Side-chain replacements in a nanobody designed against a GAD-related domain-containing protein

The target was a GAD-related domain-containing protein from Microbacteriaceae, possibly a single domain of it: MIEIPDFVPAGPVEPEVIDEYRDRVPAELIEYWEHYGYGTFASGFVRFINPREYEQAIGGCIGKVTGAGIAVPIMTTGFADLIAWEGDDGLAAVIFREHRIRGLGPTLNTFMNLAIQAGPKHLSRVLAYDLFPAGVEPLGQPELEESLVFTPFPAAGGPGTVESLRKRTTIGAIQVADYLLGPVLH

The starting binder was this nanobody, numbered sequentially along the chain: DVQLVESGGGLVQAGGSLRVSCAASGRTFLIITMGWFRQAPGKEREFVAAINLKDGSTYYADSVKGRFTISRDSAKNTVYLQMNSLKPEDTAVYYCAAAVFFNRRLVERESYYFYWGQGTQVTVSS

Predicted starting complex, target first:
Amino acid sequence: MIEIPDFVPAGPVEPEVIDEYRDRVPAELIEYWEHYGYGTFASGFVRFINPREYEQAIGGCIGKVTGAGIAVPIMTTGFADLIAWEGDDGLAAVIFREHRIRGLGPTLNTFMNLAIQAGPKHLSRVLAYDLFPAGVEPLGQPELEESLVFTPFPAAGGPGTVESLRKRTTIGAIQVADYLLGPVLH
Amino acid sequence: DVQLVESGGGLVQAGGSLRVSCAASGRTFLIITMGWFRQAPGKEREFVAAINLKDGSTYYADSVKGRFTISRDSAKNTVYLQMNSLKPEDTAVYYCAAAVFFNRRLVERESYYFYWGQGTQVTVSS
């Protein structure tokens, strides 16, 4: 487990969630949950979220159809991207706003080291983090369940600019993206 | 997509009544919750009322309970806000908003509502 210097807690992970997901997520995630709980880090851009809540609300939006079909939602970004554990296929970002997938490496440790040590440079390269601080300035820091959402979505023809960002619930944004564009098949 | 258009705003004397309407068009089957927010000059936008379109449950800010009633006409995809016993403090632009899922804990948050109307002015004179 790597130390997260800017973590903002949003409550403990319930024991029943830990028990349900222990064998379905990376072992390192259980260590982060026990030490940190739910919350935000990387200047509010990356979030530890409740996988039960997200599976119930948006599991059908993920579109994992290859390999064993495993995709467990474990984190989100401040742009309503979902970071899923895909078992043998490693960690992936489901970027609903662009209707595409980006691999984030073979393990949670690989992602956490890059996100914390390389920080903004890495997150900007893989997840467009560089636009996030500019959106936070006028809109305010989104809470755990909130994201800054490009409106209309870039994959639906939107401009993808900071001025097009609106503060929305992450689940609502994913559900609208799924309705408009379908699941991100991969 | 979904478009929301408010109507029925205007000038009314304190103690009077007014009804504002919100017509939804486009992909209206996406809408699960509709709500009303208001913004007075120099103030932040605040929650007024919401209705769950599946079961008809209604929710109100404390400042309007007993005076305002949210309702719907499902035949026309229209939501109404009946405002009785109006006070000068109710003067604001009233916005219709729509959400694509239901969550009781989020219903008062602006970020819960994905679609927004342009607003209608309500002015209550003393």
């Amino acid at each position: 487990m790597i130390e997260i210097p800017d973590f903002v807690p949003a409550g403990p992970v319930e024991p029943e969630v830990i028990d349900e997901y222990r064998d379905r997520v990376p072992a390192e995630l259980i260590e982060y949950w026990e030490h940190y709980g739910y919350g935000t880090f990387a200047s509010g851009f990356v979030r530890f979220i409740n996988p039960r809540e997200y599976e119930q609300a948006i599991g059908g939006c993920i579109g994992k159809v290859t390999g064993a079909g495993i995709a467990v939602p474990i984190m989100t970004t401040g742009f309503a991207d979902l970071i899923a554990w895909e078992g043998d296929d490693g960690l992936a970002a489901v970027i609903f706003r662009e209707h595409r997938i980006r691999g984030l490496g073979p393990t949670l440790n690989t992602f956490m080291n890059l996100a914390i040590q390389a920080g903004p440079k890495h997150l900007s390269r893989v997840l467009a983090y560089d636009l996030f601080p500019a959106g936070v300035e006028p809109l305010g820091q989104p809470e755990l369940e909130e994201s800054l959402v490009f409106t209309p979505f870039p994959a639906a023809g939107g401009p993808g600019t900071v001025e097009s960002l609106r503060k929305r619930t992450t689940i609502g944004a994913i559900q609208v993206a799924d309705y408009l564009l379908g699941p991100v098949l991969h | 997509d979904v478009q929301l258009v408010e109507s029925g705003g205007g000038l009314v004397q304190a103690g009077g009544s007014l009804r504002v309407s919100c017509a939804a068009s486009g992909r209206t089957f996406l809408i699960i919750t509709m709500g009303w927010f208001r913004q007075a000059p120099g103030k932040e936008r605040e929650f007024v009322a919401a209705i769950n379109l599946k079961d008809g449950s209604t929710y109100y800010a404390d400042s309007v309970k007993g005076r305002f009633t949210i309702s719907r006409d499902s035949a026309k995809n229209t939501v109404y806000l009946q405002m009785n016993s109006l006070k000068p403090e109710d003067t604001a632009v009233y916005y219709c908003a729509a959400a694509v899922f239901f969550n009781r804990r989020l219903v008062e948050r602006e970020s819960y509502y994905f679609y927004w109307g342009q607003g209608t002015q309500v002015t209550v004179s003393s």

Nothing was measured at the bench, and every structure and effect on binding is a computed prediction.

Round 1. The first replacement put leucine in place of Phe114, in the binder's CDR3. The phenylalanine lay against target Arg168, Gly172, Ala173 and Val176, and its backbone hydrogen-bonded to Arg168. The predicted verdict was a large loss. No reliable docking arrangement emerged, suggesting that a smaller, branched side chain could not stand in for a flat ring between the target's strand and helix.

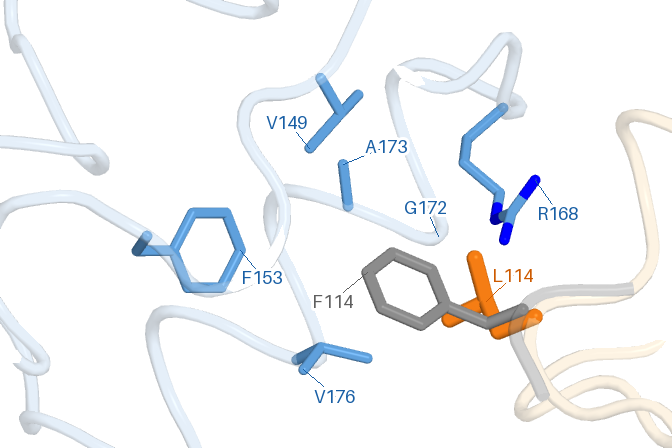
Leucine in place of binder Phe114, near target Arg168, Gly172, Ala173 and Val176, with the old side chain gray, the new one orange and target residues blue. Only one of the repeated predictions is pictured each time, with dashes for its possible hydrogen bonds; the text counts only contacts that most of the models share.

Round 2. Proline was tried in place of Leu30, a CDR1 residue resting on Tyr179 of the target helix. The computed binding outcome, compared with the baseline, was a wash, and leucine stayed. Proline made no consistent contact with the target, but binder Phe29 now reached target Val176, which may have offset the loss.

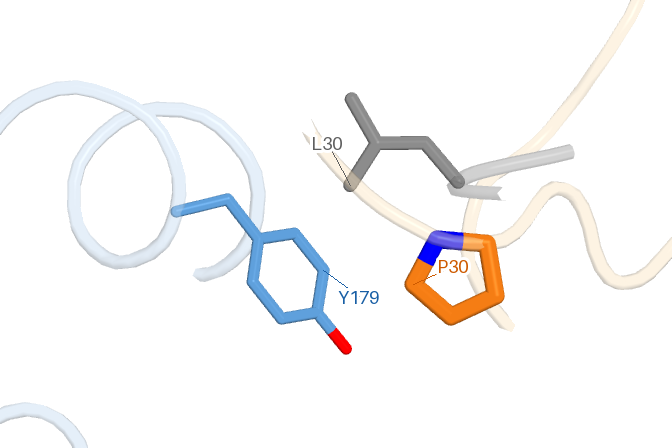
Proline in place of binder Leu30, with target Tyr179.

Round 3. Isoleucine was put in place of the same Leu30, the binder's contact with target Tyr179. Introduced into the binder, it improved the predicted affinity and became part of the baseline. Isoleucine still leaned on Tyr179, and binder Arg27 gained a hydrogen bond to that tyrosine's backbone. Branching nearer the main chain may have settled CDR1 while keeping a nonpolar surface against the ring.

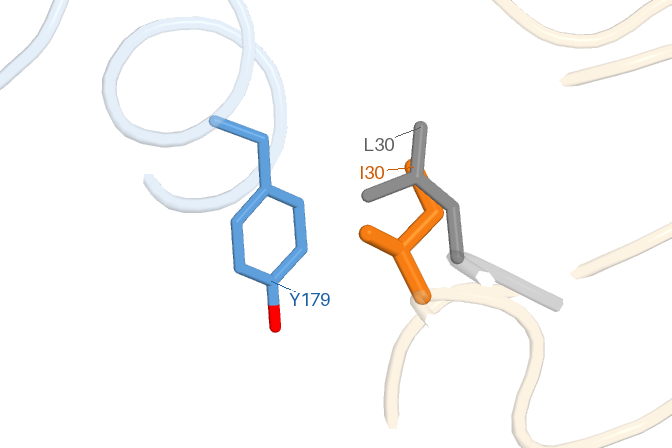
Isoleucine in place of binder Leu30, with target Tyr179.

Round 4. Alanine was tested in place of Val100, a CDR3 residue that sat against Gly172, Val176 and Tyr179 on the target helix. The binder with alanine was predicted to underperform the baseline by a wide margin. It only grazed target Gln175 and Val176, so valine's methyl groups were probably needed to fill the space along the helix.

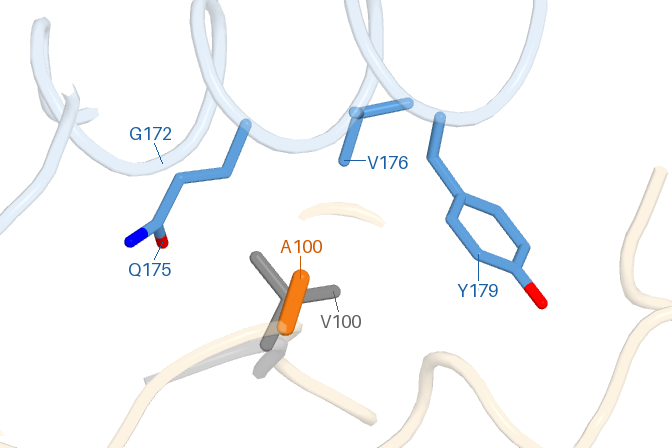
Alanine in place of binder Val100, with target Gly172, Gln175, Val176 and Tyr179.

Round 5. Asparagine was put in place of binder Ile30, which rested on target Tyr179. This variant gave a large loss in predicted affinity. Asparagine still touched Tyr179, but the hydrogen bond from binder Arg27 disappeared. Since proline had been tolerated without steady contact, the likely cost lay in bringing a polar amide against the ring, or in disturbing the loop.

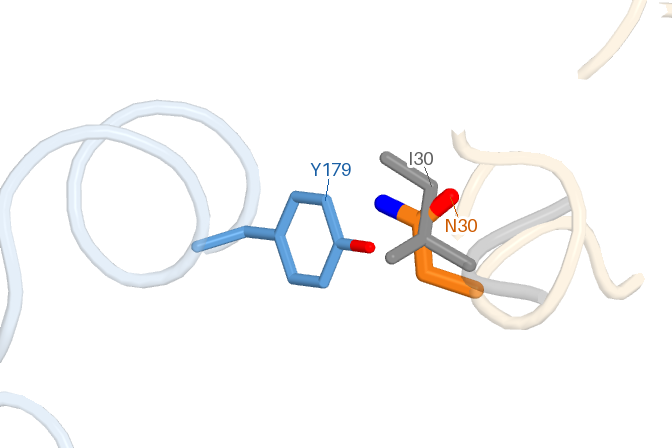
Asparagine in place of binder Ile30, with target Tyr179.

Round 6. Glutamate was tried in place of Tyr115, a CDR3 residue in contact with target Val176. Under this replacement, interaction with the target was expected to be strongly disfavored. The binder could no longer be placed with confidence. A carboxylate is costly to remove from water, and a valine probably offered it nothing in return.

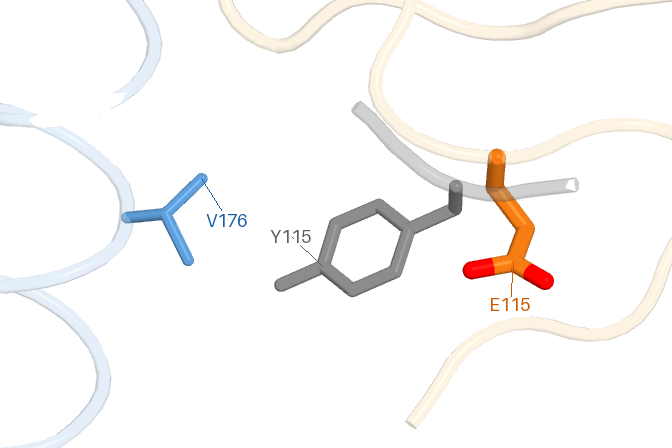
Glutamate in place of binder Tyr115, with target Val176.

Round 7. Histidine was put in place of Arg109, the CDR3 residue that formed salt bridges with target Glu143 and Glu146. The predicted verdict was a loss. Histidine held no lasting contact with the target. Shorter than arginine and mostly uncharged at neutral pH, it presumably lacked both the reach and the charge for this acidic patch.

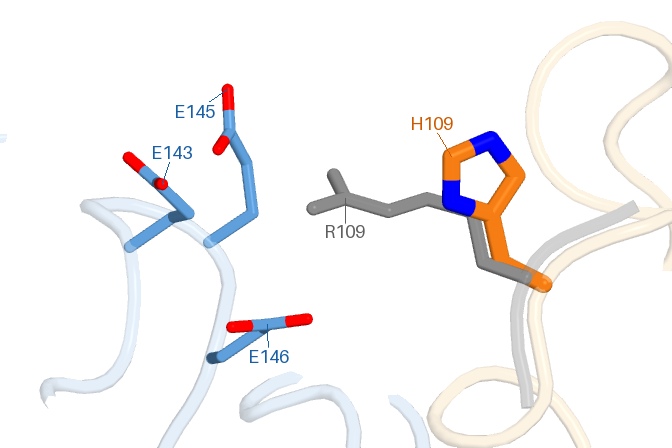
Histidine in place of binder Arg109, with target Glu143, Glu145 and Glu146.

Round 8. Tyrosine was tested in place of binder Phe114, which in the baseline touched target Val149, Phe153, Arg168, Ala173 and Val176 and bonded to Arg168 through its backbone. The computed binding outcome was a gain, and the replacement was carried forward. Tyrosine kept all these interactions except that with Val149, and the backbone of binder Tyr113 gained a hydrogen bond to Arg168. The new hydroxyl had no evident partner, so the benefit may have come from a small shift in how the loop sat.

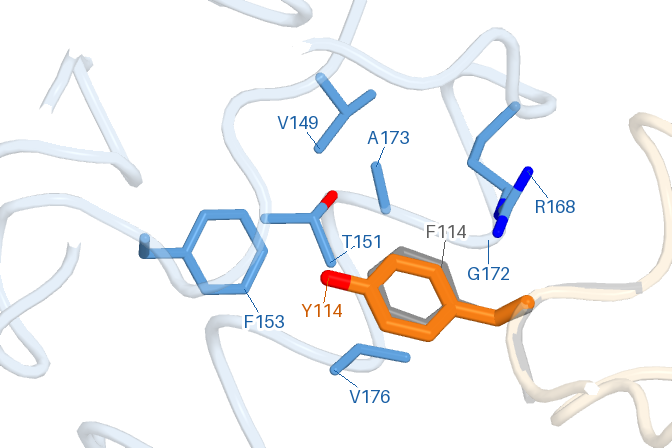
Tyrosine in place of binder Phe114, with target Val149, Phe153, Arg168, Ala173 and Val176.

Round 9. Aspartate was put in place of binder Tyr115, which lay against target Val176. Introduced into the binder, it severely compromised the predicted affinity. As with glutamate, no dependable complex was found. Both acids removed an aromatic ring and added a charge beside a nonpolar residue, and either change could have been responsible.

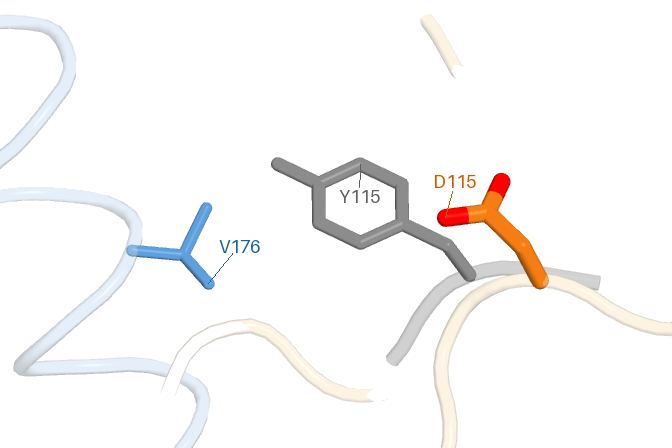
Aspartate in place of binder Tyr115, with target Val176.

Round 10. Tyrosine was tried in place of Phe101, a CDR3 residue covering Ile171 and Gly172 at the start of the target helix. The binder with tyrosine was predicted to outbind the baseline, and so succeeded it. The ring kept its contacts and the residue gained a hydrogen bond to target Thr169, although binder Val100 lost touch with Gly172. The added hydroxyl probably suited this border between nonpolar and polar surface.

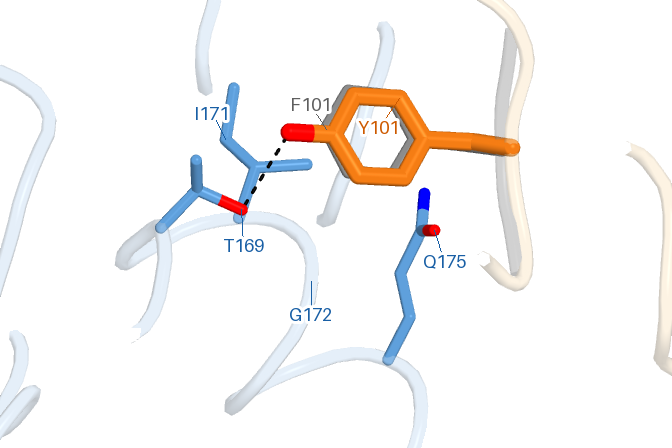
Tyrosine in place of binder Phe101, with target Thr169, Ile171 and Gly172.

Round 11. Threonine was put in place of Tyr112, a CDR3 residue that only brushed Thr169 on a target strand. This variant gave a loss in predicted affinity. Threonine's contact was just as faint. Elsewhere, binder Tyr101 left Ile171 and leaned on Thr169, Val100 regained Gly172, and Arg105 formed a salt bridge with target Glu145. The contacts did not readily explain the loss, though the ring may have supported the loop's shape.

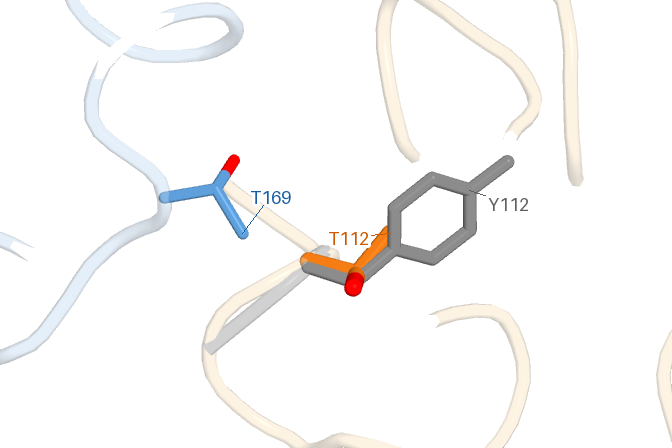
Threonine in place of binder Tyr112, with target Thr169.

Round 12. Phenylalanine was tested in place of the same Tyr112, with its glancing contact on target Thr169. Under this replacement, interaction with the target was expected to be favored, and it entered the baseline. The ring now rested properly on Thr169, and binder Leu106 came against target Glu145. Keeping the ring while shedding the hydroxyl apparently allowed a closer fit.

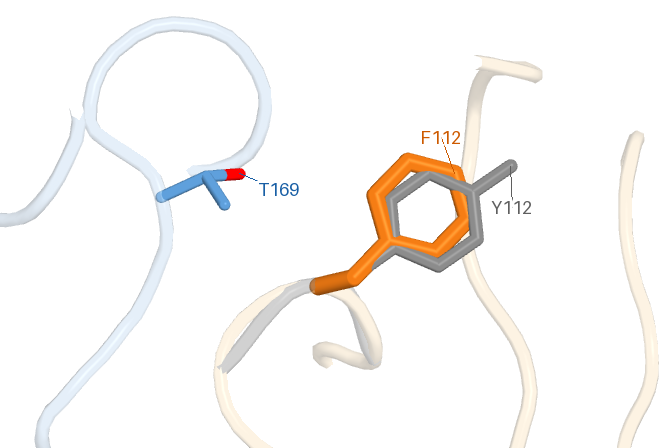
Phenylalanine in place of binder Tyr112, with target Thr169.

Round 13. Glutamate was put in place of binder Tyr114, which nestled among target Phe153, Arg168, Ala173 and Val176, its backbone bonded to Arg168. The predicted verdict was a large loss. Glutamate touched only Gly172 and Val176, and binder Tyr115 lost its hold on Val176. No salt bridge formed with Arg168, which suggested that the arginine served here as the wall of a largely nonpolar pocket.

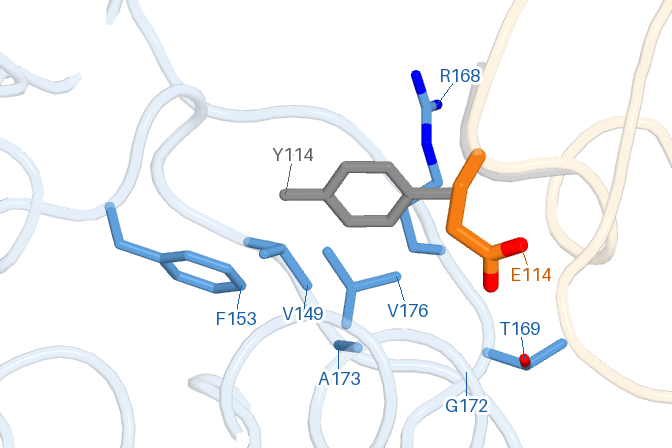
Glutamate in place of binder Tyr114, with target Phe153, Arg168, Gly172, Ala173 and Val176.

Round 14. Tryptophan was tried in place of Ser111 in CDR3. The serine fitted against target Glu146, Lys167 and Arg168, hydrogen-bonded to Glu146, and paired backbone to backbone with Thr169. The computed binding outcome, relative to the baseline, was a heavy loss. The model found no convincing way to dock this variant, most likely because an indole could not fit where the main chains came so close.

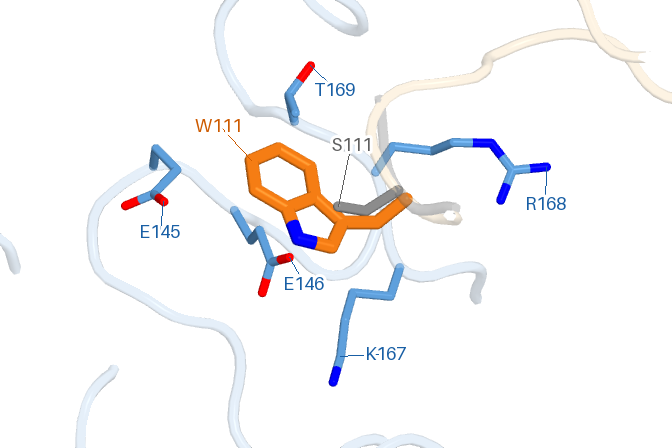
Tryptophan in place of binder Ser111, laid onto the earlier design's pose, with target Glu146, Lys167, Arg168 and Thr169.

Round 15. Phenylalanine was put back in place of binder Tyr101, which covered target Ile171 and Gly172 and hydrogen-bonded to Thr169. Returned to the binder, it compromised the predicted affinity. The ring contacts survived, but the hydrogen bond was gone, as was the contact of binder Leu106 with target Glu145. This agreed with round 10 in pointing to a benefit from the hydroxyl.

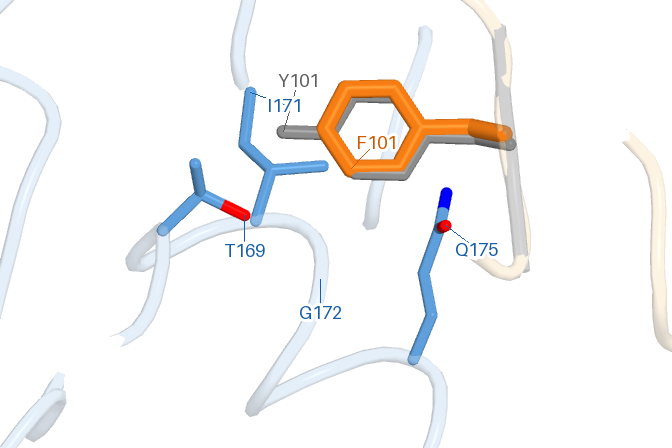
Phenylalanine in place of binder Tyr101, with target Thr169, Ile171 and Gly172.

Round 16. Arginine was tested in place of binder Tyr101, again the partner of target Thr169, Ile171 and Gly172. The binder with arginine was predicted to roughly match the baseline, and tyrosine was retained. Arginine touched only Ile171, and binder Leu106 again left Glu145. The bond to Thr169 was therefore not indispensable. A nonpolar stem with a polar tip may have been what suited this site, but the contacts did not explain the parity.

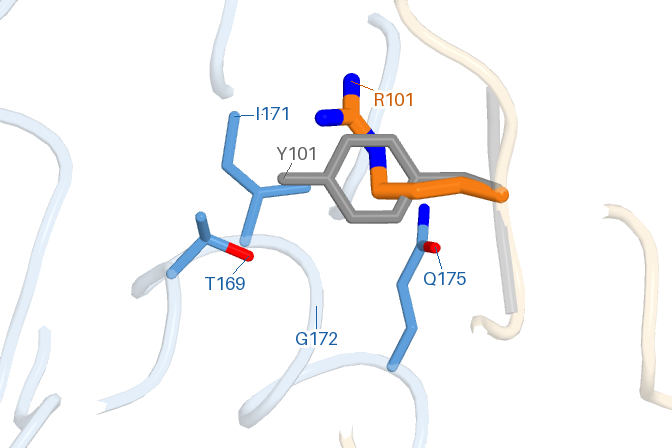
Arginine in place of binder Tyr101, with target Thr169, Ile171 and Gly172.

Round 17. Tyrosine was put in place of binder Ser111, which sat close to target Lys167 and Arg168 and hydrogen-bonded to Glu146 and the Thr169 backbone. This variant gave a large loss in predicted affinity. Its position on the target was uncertain. Tyrosine offered a hydroxyl, as serine did, but at the end of a bulky ring, so crowding was again the probable cause.

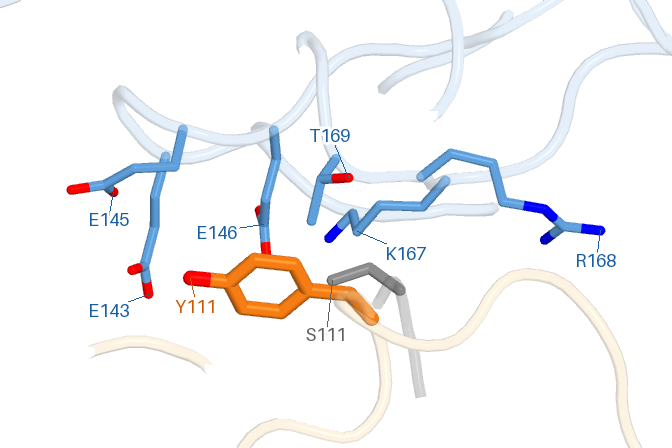
Tyrosine in place of binder Ser111, with target Glu146, Lys167, Arg168 and Thr169.

Round 18. Aspartate was tried in place of binder Tyr114, whose contacts were target Phe153, Arg168, Ala173 and Val176. Under this replacement, interaction with the target was expected to be strongly disfavored. No trustworthy bound arrangement was obtained. Taken with leucine and glutamate, the result suggested that the pocket called for an aromatic ring.

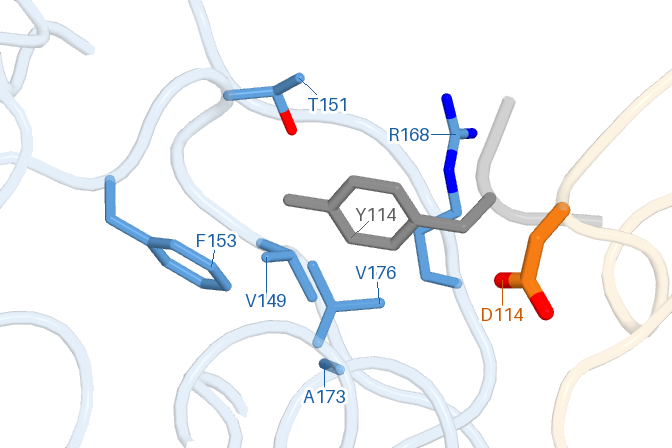
Aspartate in place of binder Tyr114, with target Phe153, Arg168, Ala173 and Val176.

The best design was the baseline reached in round 12, carrying isoleucine in place of Leu30, tyrosine in place of Phe101, phenylalanine in place of Tyr112 and tyrosine in place of Phe114. It was predicted to bind far better than the starting nanobody, through a confidently modelled interface.

Its sequence was: DVQLVESGGGLVQAGGSLRVSCAASGRTFIIITMGWFRQAPGKEREFVAAINLKDGSTYYADSVKGRFTISRDSAKNTVYLQMNSLKPEDTAVYYCAAAVYFNRRLVERESFYYYWGQGTQVTVSS

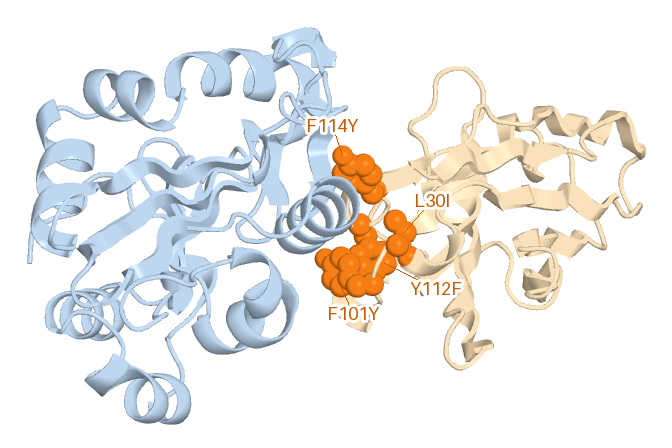
The whole final complex, with the target pale blue, the binder pale orange and the side chains that differ from the start as orange spheres.

The predictions favored a binder that laid nonpolar side chains along the target helix and drew its CDR3 backbone close to the neighboring strand. At the helix, this meant valine at binder position 100, isoleucine at 30 against target Tyr179, and tyrosine at 115 against target Val176. Position 114 needed an aromatic ring, preferably tyrosine, among target Phe153, Arg168, Ala173 and Val176. At 101, beside target Ile171, the polar-tipped tyrosine and arginine did about equally well, whereas at 112 a plain phenyl ring was preferred against target Thr169. Small, hydrogen-bonding Ser111 suited the close approach to the strand, and long, positive Arg109 suited target Glu143, Glu145 and Glu146.

The same predictions argued against acids at binder positions 114 and 115, leucine at 114, bulky rings at 111, asparagine at 30, histidine at 109, and trimming Val100 to alanine or the ring at 112 to threonine. Every predicted gain came from a conservative replacement, which moved a branch point or added or removed a hydroxyl.